Designing a minibinder against an SCP2 domain

The target was an SCP2 sterol-binding domain-containing protein from a Candidatus Helarchaeota archaeon, possibly a single domain of it. Its site spanned helices, strands and loops, and the binder was a 70-residue helical protein.

Target sequence: MDEIKGLVDRIYTDSNLKAEVASWIDKYDGKIIEFQIGESSISVILTKERWKLIEDSYPSPDVTFISSKEVFTDLIKGSLKISQGLKGEKLQVYGNFHDLKEFFEIIKKGR

Starting binder: MMTKAEARRRMRAARELFNPFTEELFELFENAEDPASRKRMEEILNSPEYKAPEAKLEAVSREIRAQFFQ

Predicted complex (target, then binder):
Amino acid sequence: MDEIKGLVDRIYTDSNLKAEVASWIDKYDGKIIEFQIGESSISVILTKERWKLIEDSYPSPDVTFISSKEVFTDLIKGSLKISQGLKGEKLQVYGNFHDLKEFFEIIKKGR
Amino acid sequence: MMTKAEARRRMRAARELFNPFTEELFELFENAEDPASRKRMEEILNSPEYKAPEAKLEAVSREIRAQFFQ
Repeated sequence: MDEIKGLVDRIYTDSNLKAEVASWIDKYDGKIIEFQIGESSISVILTKERWKLIEDSYPSPDVTFISSKEVFTDLIKGSLKISQGLKGEKLQVYGNFHDLKEFFEIIKKGR
Repeated sequence: MMTKAEARRRMRAARELFNPFTEELFELFENAEDPASRKRMEEILNSPEYKAPEAKLEAVSREIRAQFFQ
């Protein structure tokens, strides 16, 4: 939970990351990212009008990430590669690779 | 009228259609400095086998969002 809030806060406060997200969602009515981290379910809604974190499930997420808190932290810090998490079944992701790639590129830039 | 539980199930099923490709695509992406890896990634993403799930997810998402959020 706190890791995801920290990520959203960094995106909001960094004009370069904010521009990257805006560019990513420019062609869409927005993107919805669902996180199931440990026992928490969080949705991040990214639209041109607002960026919003909801501590609840959302019916139409574009992508879903599932991992433990520890694995998620390692992914954000860059100490675990996404492919390593997938191979080891430490991480499950669902959705279009184009959206998954954009999200992780933003995480990487915000380190 | 579709329930939220049904909408979640349909979106999950559509997202799962990408499962056969995801691990390889991330391996290629993490090795993108290699031109062969970039080329293979583009071949997968432009293939009919990948385009079909993309079209399905887009269609399901549009239907659900039209009912619940527009």

All structures and outcomes here were computed rather than measured, and real binding may differ.

The first design made the edit Y50F in the binder's third helix, where the tyrosine hydrogen-bonded to the target's N96 and the backbone of F97. This binder was predicted to match the running best, the starting design, which was retained. Phenylalanine lost both bonds but lay against F97, which may have compensated.

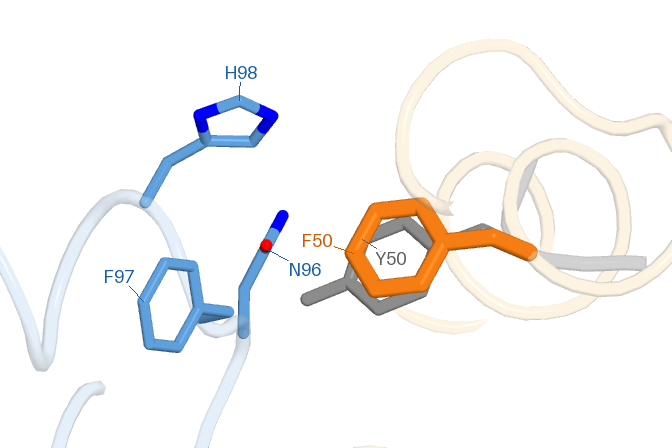
Y50F near the target's N96, F97 and H98, with the old side chain gray, the new one orange and target residues blue. The close-ups each come from a single predicted structure, whose polar contacts are dashed; only those that persist from model to model count as bonds in the text.

Next came E30R/E54L. E30, in the first helix, hydrogen-bonded to the target's S83 and the backbone of I82 and S83, while E54, in the third, bonded to N96. The change seemed to hurt predicted binding greatly. Arginine only grazed S83, and leucine touched N96 without bonding. Losing hydrogen-bond acceptors was a plausible cause, though the two edits could not be separated.

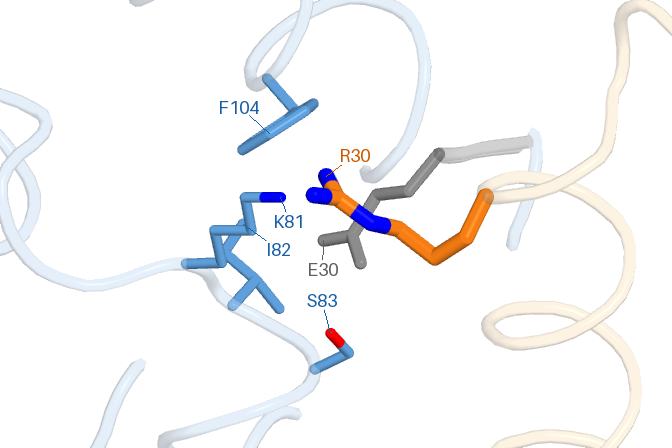
E30R beside the target's K81, I82 and S83.

F26G/R65I altered two distant positions. F26, in the first helix, sat among the target's I82, L86, F97, L100 and F104, while R65, in the third, formed a salt bridge with D62 and bonded to the backbone of S60. The pair greatly weakened the modelled interaction. Glycine left the hydrophobic patch largely uncovered and isoleucine found no lasting partner, so either could have been responsible.

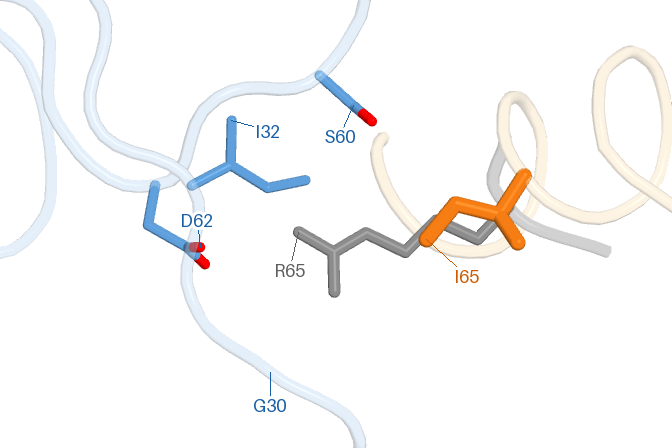
R65I near the target's I32, S60 and D62.

E16L replaced a first-helix glutamate resting against the target's Y94. It left predicted binding essentially as it was and was not kept. Leucine touched the same tyrosine, suggesting that the charge mattered little.

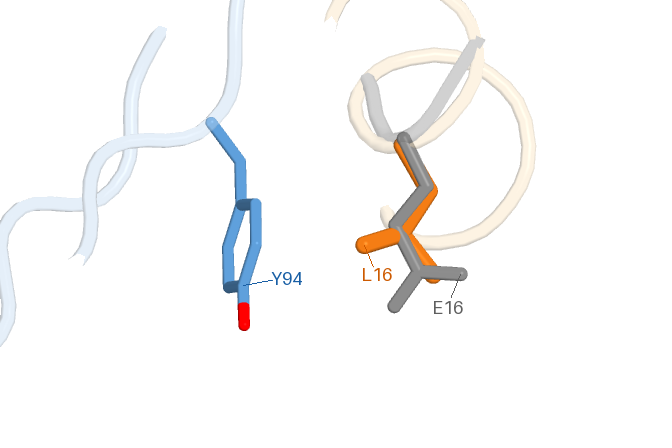
E16L beside the target's Y94.

Y50Q returned to the tyrosine that bonded to the target's N96 and F97. With this edit, looser binding was expected. Glutamine, although polar, reproduced neither bond and only brushed F97, probably because it lacked the reach and broad face of the ring.

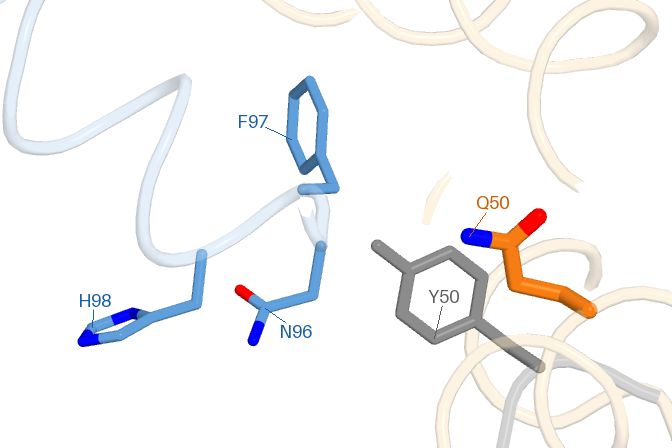
Y50Q near the target's N96, F97 and H98.

A7V enlarged a first-helix alanine that just reached the target's P59. The variant was predicted to bind about the same and was set aside. Valine met the target's P59 and S60, but the binder's I64 lost contact with S60, perhaps cancelling any gain.

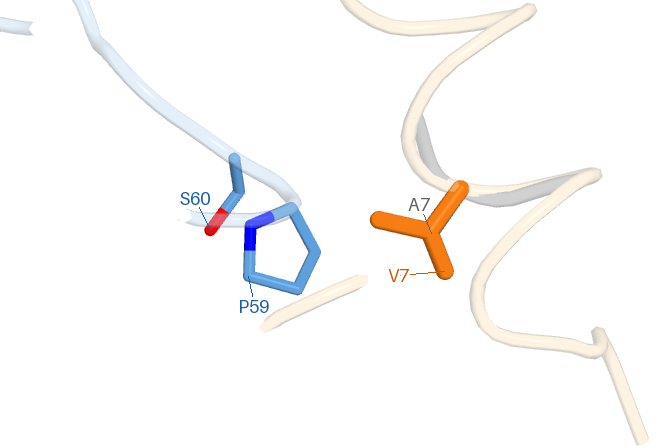
A7V beside the target's P59 and S60.

Y50M/Q70K changed the tyrosine at the target's N96 and F97 again, along with the binder's terminal glutamine, which had no persistent contact. This binder was predicted to fall far short of the running best. Methionine scarcely reached F97, and lysine found no partner. Losing the ring was the likelier cause, as with Y50Q, although Q70K was not tested alone.

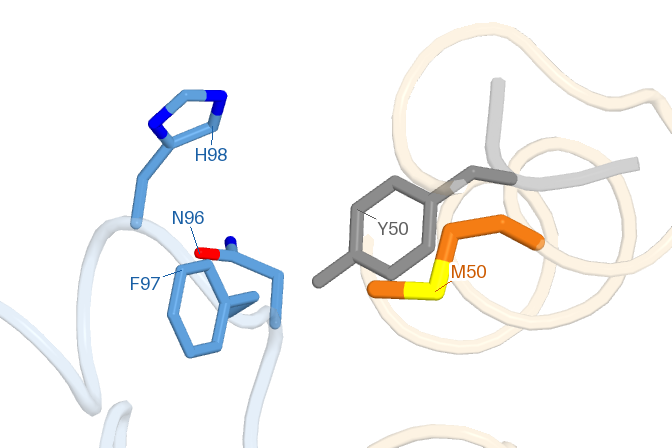
Y50M near the target's N96, F97 and H98.

R8I/N19L made two first-helix positions hydrophobic. R8 formed a salt bridge with the target's E34, bonded to the backbone of Y58 and touched S57 and P59, while N19 lay against Y94. The change appeared to help predicted binding, and this design became the running best. Isoleucine rested on P59 and leucine on Y94, and the binder's A7 and M11 also settled against P59. Covering these rings with nonpolar side chains may have outweighed the lost polar bonds, but neither edit could be credited alone.

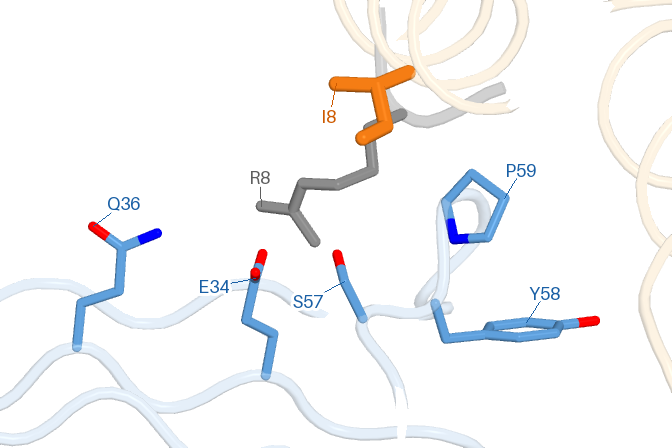
R8I near the target's E34, S57, Y58 and P59.

On this new background, I64S/R65Q altered neighbours in the third helix. I64 covered the target's P59 and S60, and R65 bonded to S60 and paired with D62. The modelled interaction became much weaker. Serine hardly reached S60, while glutamine turned toward the target's Y28 and the backbone of D29 and G30. Those contacts apparently could not replace the lost nonpolar cover and salt bridge.

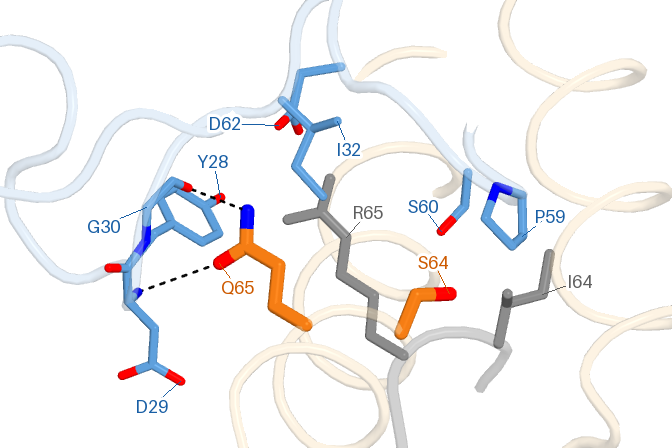
I64S/R65Q near the target's Y28, D29, G30, P59, S60 and D62.

F26M/E54Y replaced the phenylalanine in the target's hydrophobic patch and the glutamate bonded to its N96. The pair lowered predicted binding. Methionine reached the same residues as phenylalanine, and tyrosine still touched N96, but neither position 54 nor the binder's Y50 now bonded to that asparagine. This loss may have been the cost, though a poorer fit by methionine could not be excluded.

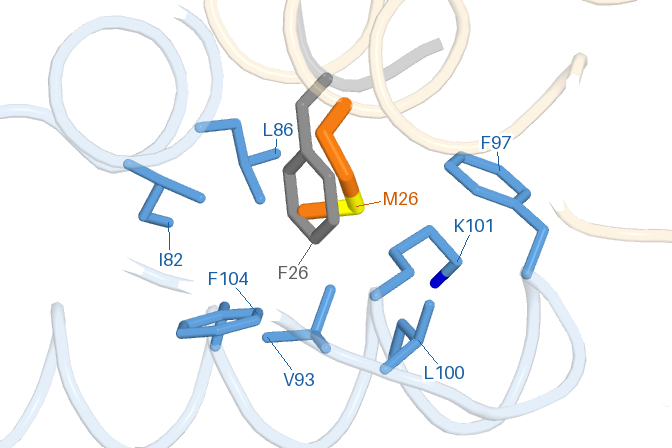
F26M among the target's I82, L86, F97, L100 and F104.

R15F changed a first-helix arginine that hydrogen-bonded to the target's T64 and the backbone of Y94. With this edit, tighter binding was expected, and it was carried forward with R8I/N19L as the running best. Phenylalanine lay against the target's P61, Y94 and G95, and the binder's R12 gained contact with Y94. This shallow surface probably suited a flat ring better than a flexible, charged side chain that is costly to strip of water.

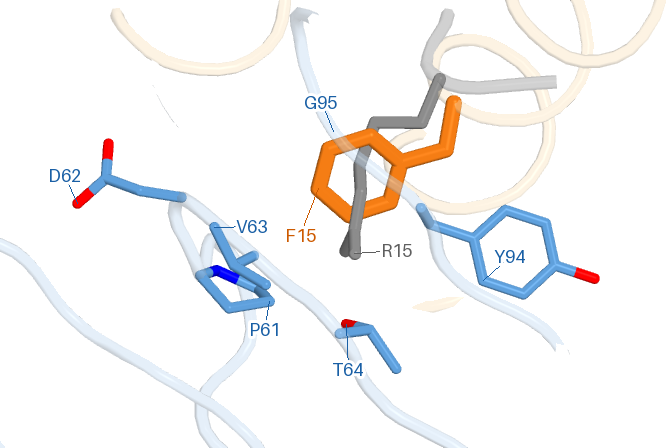
R15F near the target's P61, T64, Y94 and G95.

F26W/E54H revisited the residues facing the target's hydrophobic patch and N96. The variant was predicted to bind much worse. Tryptophan touched the same patch residues, while histidine met N96 without a hydrogen bond, and the binder's Y50 again lost its bond there. Disruption around N96 was a recurring suspect, but the larger ring might also have fitted badly.

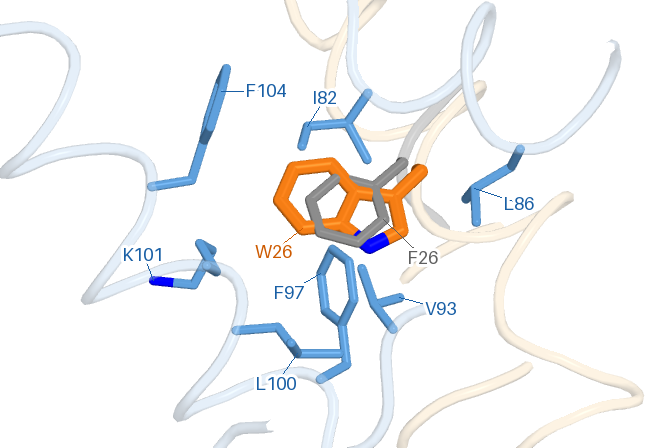
F26W among the target's I82, L86, F97, L100 and F104.

K4L/E23Y changed two first-helix residues: K4, bonded to the backbone of the target's S57, and E23, lying against its K87. This binder was predicted to match the running best and was not adopted. Leucine touched P59 and tyrosine spanned S83 and K87, but the binder's E27 lost its salt bridge to K87. Gains and losses may have balanced.

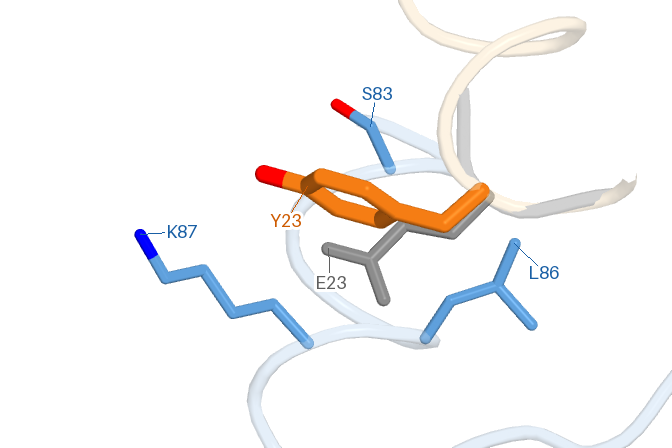
E23Y beside the target's S83, L86 and K87.

E23Y was then made alone, again replacing the glutamate beside the target's K87. It seemed to do little to predicted binding and was dropped. The added contact with S83 and the loss of the binder's E27 salt bridge both recurred, suggesting an even trade and implying that K4L had contributed little.

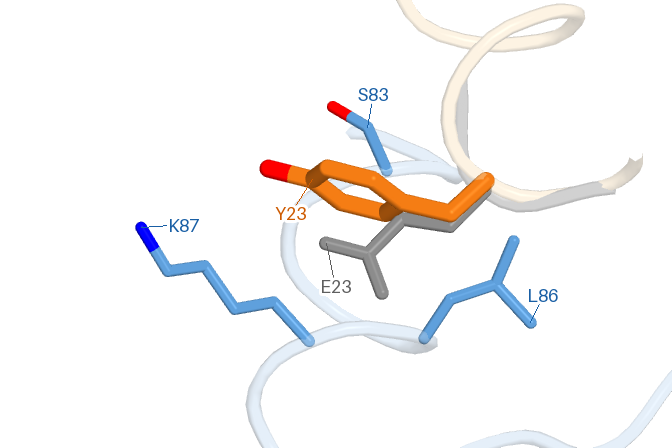
E23Y, made alone, beside the target's S83, L86 and K87.

E16N/F18Y altered the first helix where E16 now only skimmed the target's Y94 and F18 rested on its N96. The pair sharply weakened the modelled interaction. Asparagine remained marginal, while tyrosine bonded to the backbone of G95 and N96. However, the binder's Y50 and E54 both lost their bonds to N96, and its F15 left P61. The new hydroxyl may have displaced a better arrangement, although F18Y was not isolated.

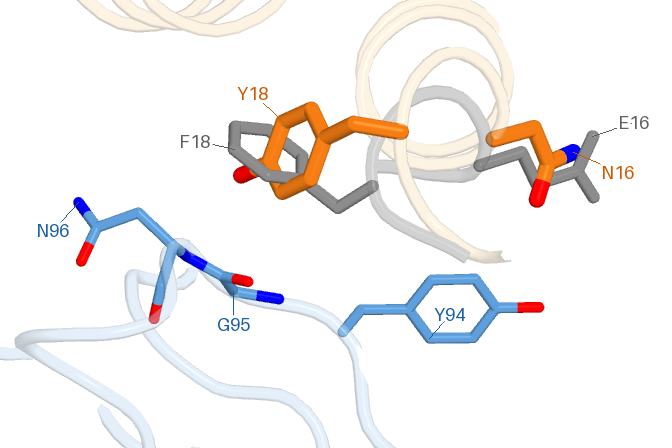
E16N/F18Y near the target's Y94, G95 and N96.

Y50F was tried again on the current background, where the tyrosine still bonded to the target's N96 and F97. This time it reduced predicted binding. Phenylalanine kept contact with F97 and lost the bonds, just as before, so its own contacts did not explain the difference. The earlier design had gained contacts elsewhere, which may have masked the cost.

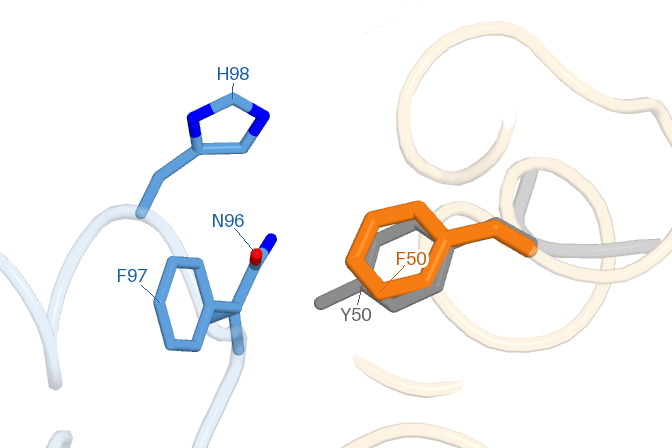
Y50F near the target's N96, F97 and H98.

F69M replaced a phenylalanine in the binder's terminal loop that lay against the target's Y58. Binding was expected to hold steady, and the running best stood. Methionine kept the contact, suggesting that an aromatic ring was unnecessary there.

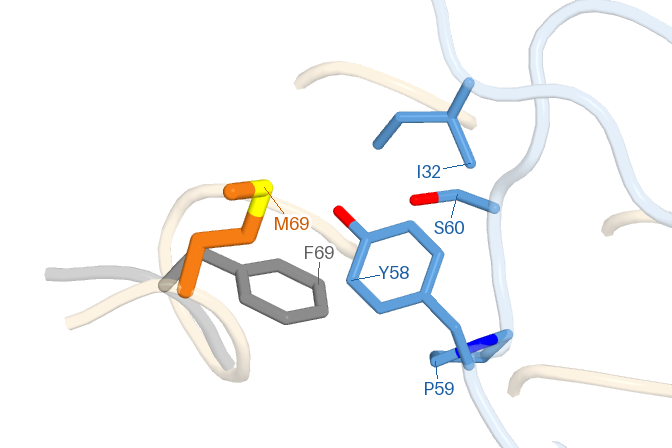
F69M near the target's I32, Y58, P59 and S60.

The best design overall carried R8I/R15F/N19L. It had a confidently modelled interface and was predicted to bind far better than the start.

Final binder: MMTKAEAIRRMRAAFELFLPFTEELFELFENAEDPASRKRMEEILNSPEYKAPEAKLEAVSREIRAQFFQ

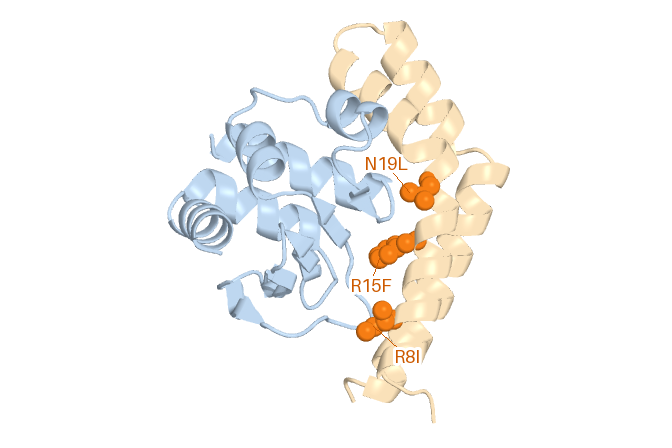
The final complex, with the target pale blue, the binder pale orange and side chains that differ from the start as orange spheres.

For this target, the predictions favored nonpolar cover over P59, P61, Y94 and G95, supplied by phenylalanine at binder position 15 and, as a pair, isoleucine at 8 and leucine at 19. They also favored keeping the binder's F26 in the hydrophobic patch around the target's L86 and F97, although every replacement there came with a second edit.

Polar groups were favored where they had well-placed partners: the binder's Y50 and E54 at the target's N96, E30 at S83, and R65, beside the nonpolar I64, at S60 and D62. Of these, only Y50 was tested alone. Binder positions 4, 7, 16, 23 and 69 tolerated the hydrophobic or aromatic replacements tried, without clear gain. The predictions argued against removing the ring at binder position 50, shrinking the side chains at 26 or 64 and 65, and adding contacts at the expense of the hydrogen bonds around the target's N96.